The binder covers a mostly helical surface of the target, where nonpolar patches lie among charged side chains, beside an acidic loop. The target is a MROH2B-like HEAT-repeats domain-containing protein from Boreoeutheria, and the binder is a 74-residue minibinder. Every structure and outcome described here is computed rather than measured.

Target sequence: MSTALCQKVTDTIITYLKMLKPHGELEEMCTAVLMAVGSHFPGMIIVKLWDRPDLQSLPPRSLLVAVGKLNLYQGTITYIGATWNYILRLLRMAEEEEDMLVMCHVLSRLVVSARKHLDMGSKDGEERDITPETVSIKAYCTLRVLFNCWPLKNMKKVAEQALVIVGHLFFLMSPYKLKNQVNWLTQRLMTLMSARLKPFYISQCICQLLDALTLSGSGGVNLLSQIENVTDMLFKLVSEKITNTDPHSVQNHNVSLRAFSLLTKLYNDQMVSLIRKTMESKDPARVMSALQVFRDVFHVETEEEEGGS

Starting binder sequence: MVQRFLSLYFVDDYVLEEDLEALGREHLRAVRRFMREMGQPELYRRYEAEARRRGLTTQRELNAFAKRFFAAAQ

Predicted structure:
Amino acid sequence: MSTALCQKVTDTIITYLKMLKPHGELEEMCTAVLMAVGSHFPGMIIVKLWDRPDLQSLPPRSLLVAVGKLNLYQGTITYIGATWNYILRLLRMAEEEEDMLVMCHVLSRLVVSARKHLDMGSKDGEERDITPETVSIKAYCTLRVLFNCWPLKNMKKVAEQALVIVGHLFFLMSPYKLKNQVNWLTQRLMTLMSARLKPFYISQCICQLLDALTLSGSGGVNLLSQIENVTDMLFKLVSEKITNTDPHSVQNHNVSLRAFSLLTKLYNDQMVSLIRKTMESKDPARVMSALQVFRDVFHVETEEEEGGS
Amino acid sequence: MVQRFLSLYFVDDYVLEEDLEALGREHLRAVRRFMREMGQPELYRRYEAEARRRGLTTQRELNAFAKRFFAAAQ
């Protein structure tokens, strides 16, 4: 395959995307062409993101999508770190919801690919572009940019997609970095409660944070300054009526119980105290939710333990 | 060509001071791999040696130096 021909094709497609801004099937075909070139010459495609970026506009969406997908193929695995560095810069340039959503899609694929790449190890002997150390750094920076620079309170869909990404980042950050962010992060998540997001995304993000802390063995000393606010939200979600007309009602209920389970493992004494206090409420609905939590979360696995191991 | 590659490695917002040297190591690994793929491993060794002689260890220092070094090597 001629590098000169592939370069001309790439330049033509990028010019077409910039000038005519195709929609629908034409846009998808442009993406497919860029991916076909990138399967043989990934550097040729990736360089187009940043060699001479227009500071007043983002790269074409098809290019961003193609680069994100190329990082899932073995031929492009060596560019995960470089592509992530560039996407971090682009996050600061986005101003419109549609652009932010495209970036969320690309970033989510990069983060998932990085997790898989690090989990697989290097048994094949191939040199890796990323290491656990540098991925932890990029995950931390990504977390800070999303919460500090994006208008998450004002863009519900963007905030929901950003929280999905953030949940993955917790498993890429070193235990030290993650532990240092817990109180700040919990406060920011509770602030998003006023932004009218679907509660599932906040609750799931909290579950993922607690999972990451548990798996890392960090020991959760002084981790949540907002535990009462978090549990108050979770009690409301557990007590909400499950309906056929709201598919999220089952999700909200289940994720809330999962969050209570994780909180109880990490903050046993505080959680027992809070639930007992809730059982003393004059509101029968609050008492019912506390009993549901005891039934489903504090279900005493007898000391014989299910599974018998 | 190298200059285009180096534009991928720039200082991002919120980078902690304690992380700057780790990012410097990432920079060196990335340049080494790129130069090897371009068939120029000796040029990389000269770059690394000169960077070490100058005591450059952080991503910011290495990016600035690399722009000068590879422009002169053209």

Each candidate carries substitutions in the binder and is compared with the parent, meaning the best design so far.

What happens with Ala22Tyr, which enlarges a residue of the binder's second helix that rests against target Glu133? The calculation disfavors it. The tyrosine reaches target Ile137 as well as Glu133, but binder Arg25 loses its salt bridge to Glu133. The ring probably disturbs a charge pair worth more than the added contact.

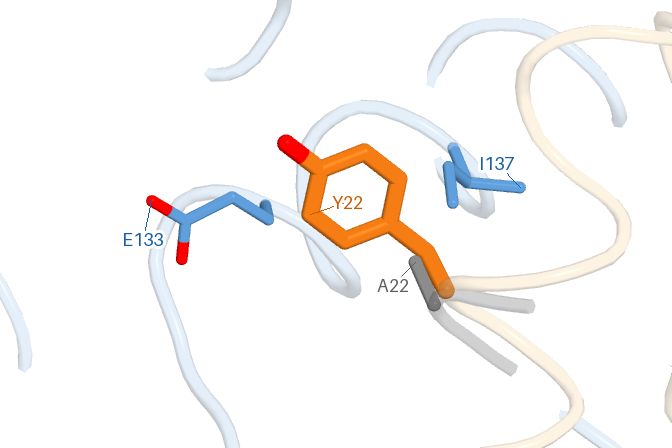
Ala22Tyr is shown with the old side chain in gray, the new one in orange, and target Glu133 and Ile137 in blue. In every panel, a dashed line is a polar contact in that particular model; the text counts only contacts that most of the models share.

Does Arg4Lys matter, given that this first-helix arginine forms a salt bridge with target Asp51? The candidate ranks about level with the parent and is not kept. Lysine retains the charge but only grazes target Trp50 and Asp51, suggesting that the bridge contributes little.

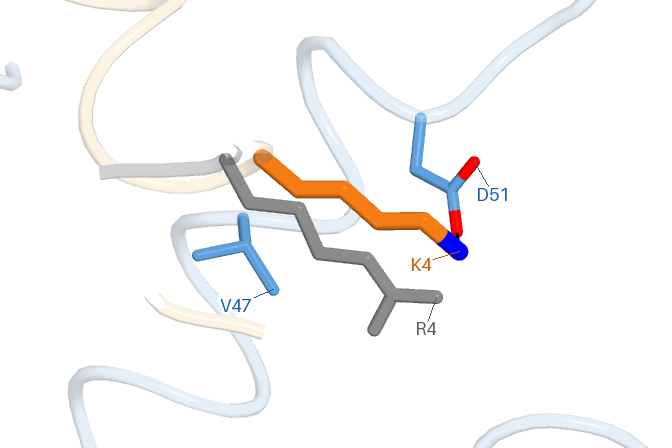
Arg4Lys is shown with target Val47 and Asp51.

How do Tyr14Gln and Arg29Ala fare together? Binder Tyr14, in a loop, lies against target Arg144, Val145, Asn148 and Cys149, while Arg29, on the second helix, brushes target Thr131 and Thr134. The calculation has no clear preference, so the parent stays. Gln14 contacts target Cys141 and hydrogen-bonds to Arg144 and Asn148, perhaps compensating for the lost ring, and Ala29 has no lasting partner. The salt bridge to target Arg92 passes from binder Asp13 to Asp12.

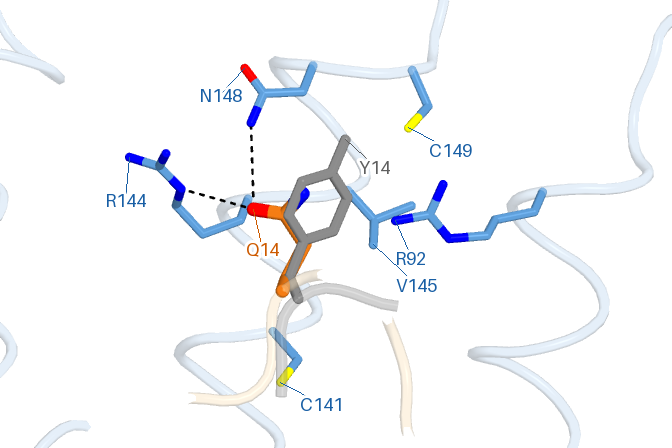
Tyr14Gln is shown among target Arg92, Cys141, Arg144, Val145, Asn148 and Cys149.

What about Leu16Glu with Arg29Gln, replacing a loop leucine that leans on target Tyr140 and the same lightly engaged arginine? The ranking is essentially unchanged, and neither is retained. Glu16 stays against Tyr140, hydrogen-bonds to it and pairs with target Lys177, while Gln29 skims target Glu127. The new polar bonds may only repay the cost of drawing a carboxylate out of water.

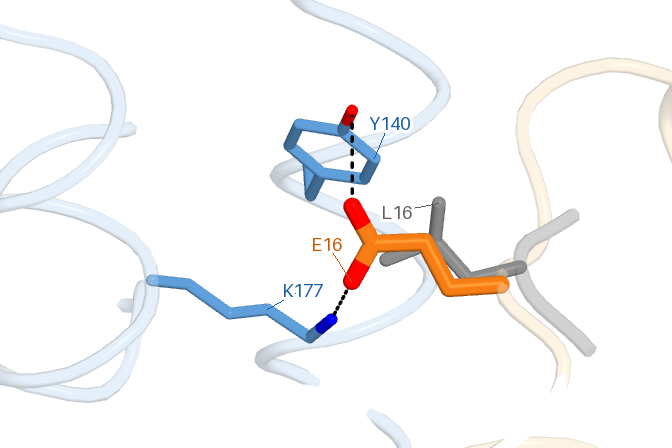
Leu16Glu is shown beside target Tyr140 and Lys177.

What if Arg4Tyr removes the charge that pairs with target Asp51? The result is roughly a tie, leaving the parent in place. Tyr4 makes only glancing contact with target Trp50. Elsewhere, binder Val11 meets target Leu88, binder Tyr14 meets target Cys141, and binder Glu26 hydrogen-bonds to target Thr134. As with lysine, the bridge appears dispensable.

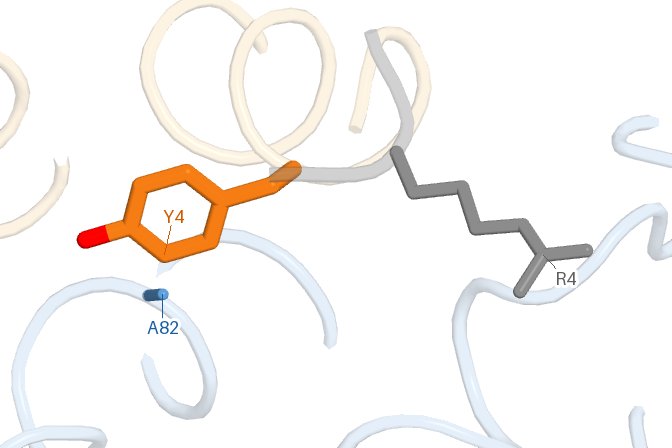
Arg4Tyr is shown near target Ala82, with the parent laid onto the candidate's pose.

How does Tyr9Val combine with Ala22Tyr, when the first-helix tyrosine touches target Ala82 and the alanine touches target Glu133? The pair is disfavored by the calculation. The binder shifts, with the Val9 backbone hydrogen-bonding to target Arg89. Tyr22 hydrogen-bonds to target Thr131 and lies across Glu133, Thr134 and Ile137, but salt bridges to target Arg92, Glu133 and Lys138 disappear. Since Ala22Tyr is unfavorable alone, it may account for the result, and the valine's effect is unresolved.

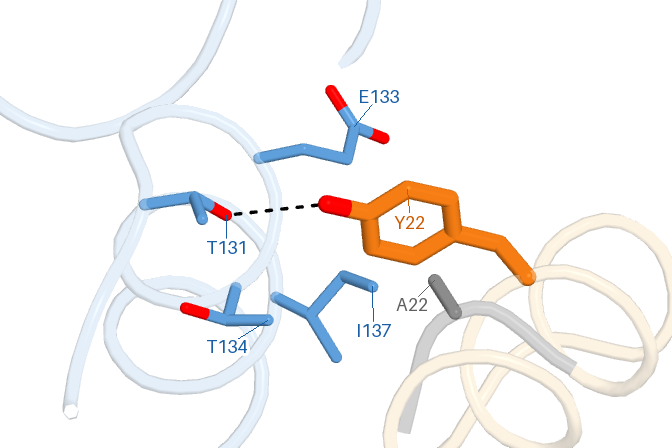
Ala22Tyr is shown with target Thr131, Glu133, Thr134 and Ile137.

What follows when Asp12Phe and Asp13Asn neutralize two acids in the binder's loop? Asp12 has no consistent contact, whereas Asp13 forms a salt bridge with target Arg92. The calculation strongly disfavors this candidate. In a shifted pose, Phe12 hardly reaches target Trp50 and Arg89, Asn13 hydrogen-bonds to target Asn85, and binder Tyr14 comes away from target Arg144, Val145 and Asn148. Having neither acid available for Arg92 plausibly unseats the loop, although the two substitutions cannot be judged separately.

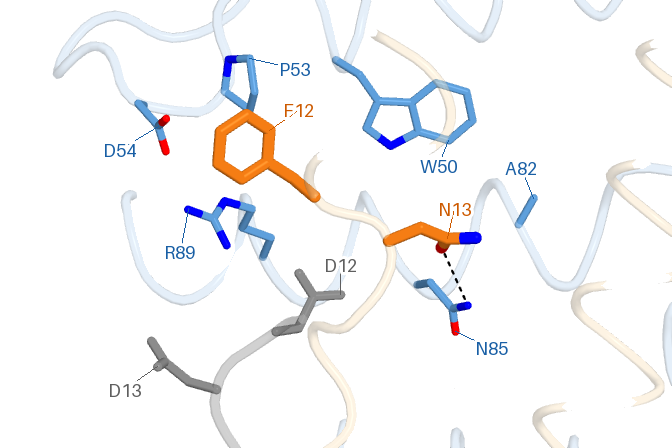
Asp12Phe and Asp13Asn are shown near target Trp50, Asn85 and Arg89, with the parent laid onto the candidate's pose.

What do the aromatic substitutions Ser7Phe and Arg33Tyr do? Ser7, on the first helix, brushes target Arg89, while Arg33, on the second, contacts target Thr78 and Glu127 and hydrogen-bonds to the latter's backbone. Candidate and parent come out about even, and the parent remains. Phe7 finds no stable partner, and Tyr33 rests on Thr78 with a hydrogen bond, apparently exchanging one set of contacts for a comparable one.

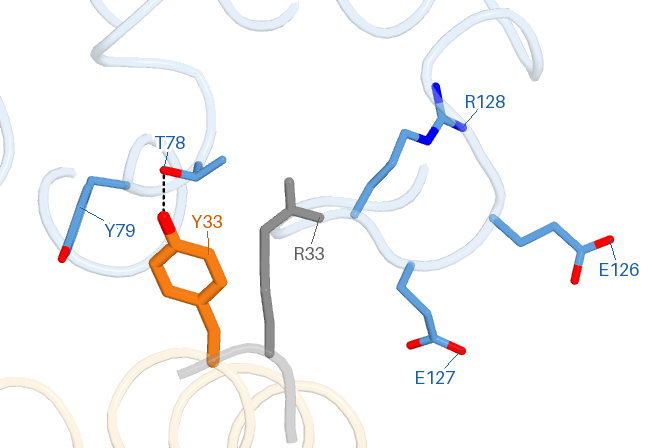
Arg33Tyr is shown with target Thr78, Tyr79, Glu126, Glu127 and Arg128.

How does Arg33Leu fare, giving up the same arginine and its hydrogen bond to target Glu127? It is favored by the calculation and becomes the parent. Leu33 settles along target loop residues Glu127, Arg128 and Asp129. Binder Phe5 gains contact with target Tyr79, binder Tyr9 reaches target Asp129, and the backbone of binder Ser7 hydrogen-bonds to target Arg89. A compact nonpolar side chain may let the surfaces fit more closely than arginine or tyrosine does.

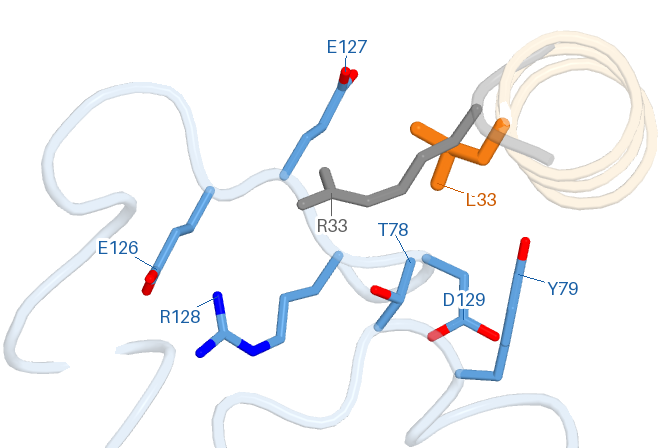
Arg33Leu is shown with target Thr78, Tyr79 and Glu126 through Asp129.

What comes of Tyr9Asn with Phe10Asp? Binder Tyr9 now touches target Ala82 and Asp129, hydrogen-bonding to the latter, while Phe10, in the adjoining loop, makes no sustained contact. The calculation favors the pair, and both pass into the new parent. Asn9 hydrogen-bonds to target Asn85, which loses contacts with binder Leu8 and Val11, and Asp10 just reaches target Arg89. Binder Glu26 and Arg29 engage target Asp129, and binder Leu23 meets target Thr134. Removing the tyrosine may make room for the second helix, and an acid may suit the vicinity of Arg89, but neither substitution can be credited alone.

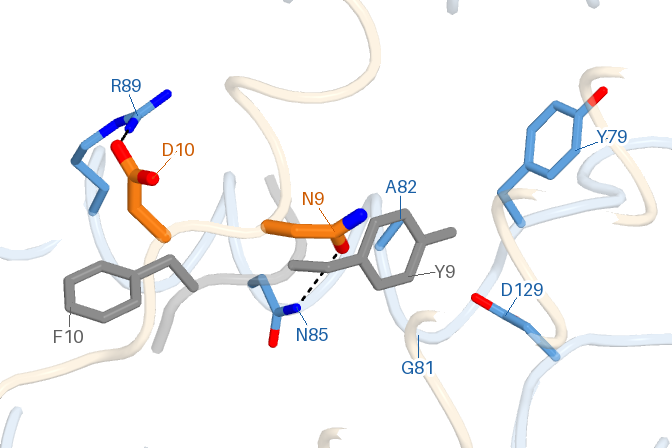
Tyr9Asn and Phe10Asp are shown with target Ala82, Asn85, Arg89 and Asp129.

What is the effect of Asp19Glu with Ala22Gly? On the second helix, Asp19 lies against target Ile137 and pairs with Lys177, while Ala22 touches target Glu133. This combination is heavily disfavored. The binder adopts a different pose in which neither new residue keeps hold of the target. The longer acid, the more flexible backbone or both could be responsible.

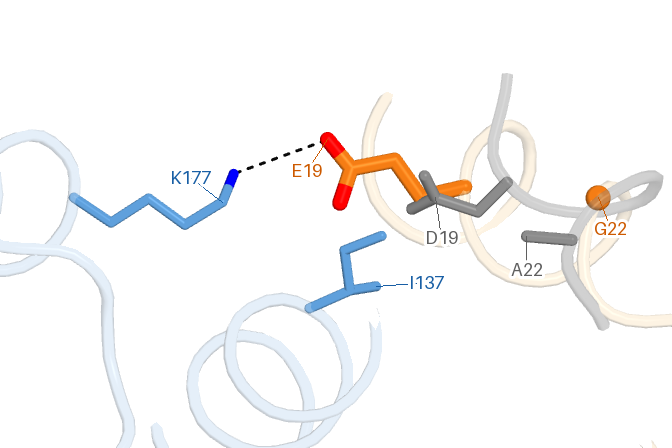
Asp19Glu and Ala22Gly are shown with target Ile137 and Lys177, with the parent laid onto the candidate's pose.

And Asp19Tyr, which puts a ring where the acid meets target Ile137 and Lys177? The calculation disfavors it. The binder sits differently, with Tyr19 against target Thr134, Ile137 and Lys138 and hydrogen-bonded to that lysine. The missing salt bridge to Lys177 probably helps position the helix in the parent.

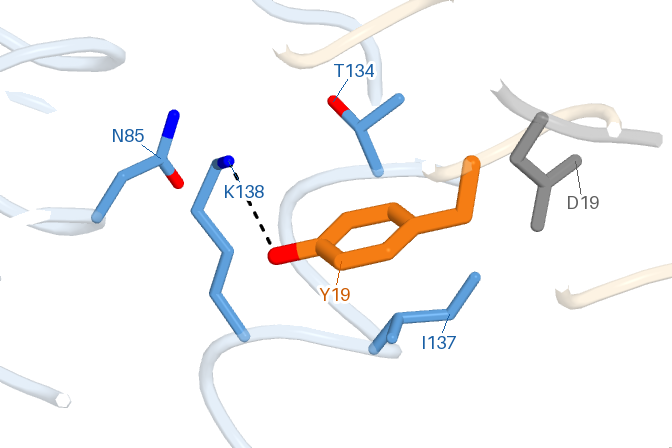
Asp19Tyr is shown with target Asn85, Thr134, Ile137 and Lys138, with the parent laid onto the candidate's pose.

What does Ala22Gly do alone, removing the methyl group beside target Glu133? It is disfavored by a wide margin. No reliable placement of the binder emerges, so there are no new contacts to interpret. Glycine likely destabilizes the helix as well as removing a small contact, and it could suffice to explain the result with Asp19Glu.

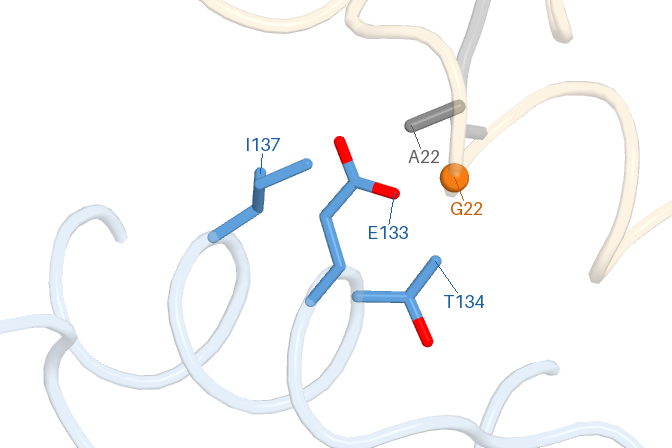
Ala22Gly is shown near target Glu133, Thr134 and Ile137, with the candidate laid onto the parent's pose.

Does reversing a charge with Glu37Lys matter, when this second-helix glutamate hydrogen-bonds to target Thr78 and Tyr79? The calculation is largely indifferent, and the parent stands. Lys37 only grazes Tyr79, binder Phe5 gains contact with target Ala82, and binder Asn9 loses its bond to target Asn85. These hydrogen bonds seem modest in value or replaceable.

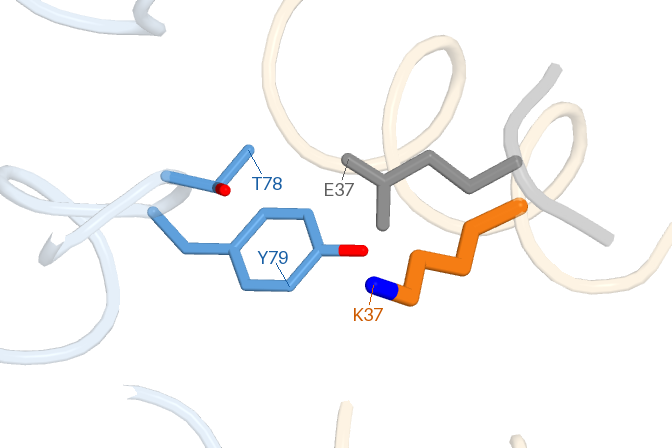
Glu37Lys is shown beside target Thr78 and Tyr79.

The best design overall carries Tyr9Asn, Phe10Asp and Arg33Leu. The calculation strongly favors it over the start and predicts its interface with confidence.

Final binder sequence: MVQRFLSLNDVDDYVLEEDLEALGREHLRAVRLFMREMGQPELYRRYEAEARRRGLTTQRELNAFAKRFFAAAQ

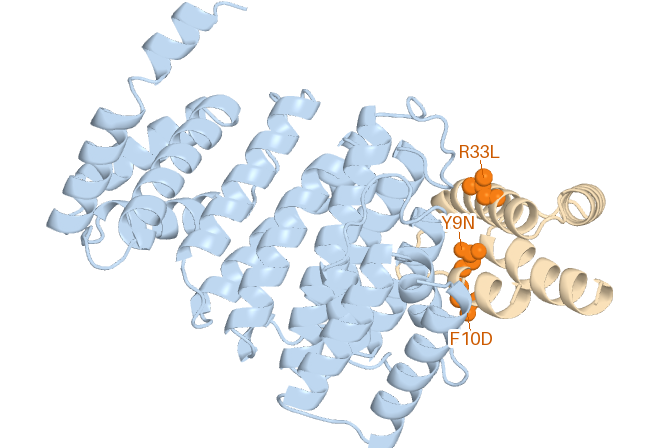
The whole final complex is shown with the target in pale blue, the binder in pale orange and the side chains that differ from the start as orange spheres.

Against this target, the predictions favor a compact nonpolar residue at binder position 33, lying between target Thr78 and Tyr79 and the acidic loop. They also favor small polar residues over aromatics at binder positions 9 and 10, taken as a pair. On the second helix, they prefer Asp19 opposite target Lys177 and a small, helix-forming alanine at 22, with binder Arg25 and Glu26 pairing with target Glu133 and Lys138 respectively. In the modelled interface, binder Phe5 and Leu8 cover target Trp50, while the binder's loop offers an acid at 12 or 13 to target Arg92 and a side chain at 14 that reaches target Arg144 and Asn148.

Binder positions 4, 16 and 37 tolerate the substitutions tried. The predictions argue against glycine or a bulky ring at 22, tyrosine at 19, and replacing both loop acids at 12 and 13 together, even where such changes create new contacts.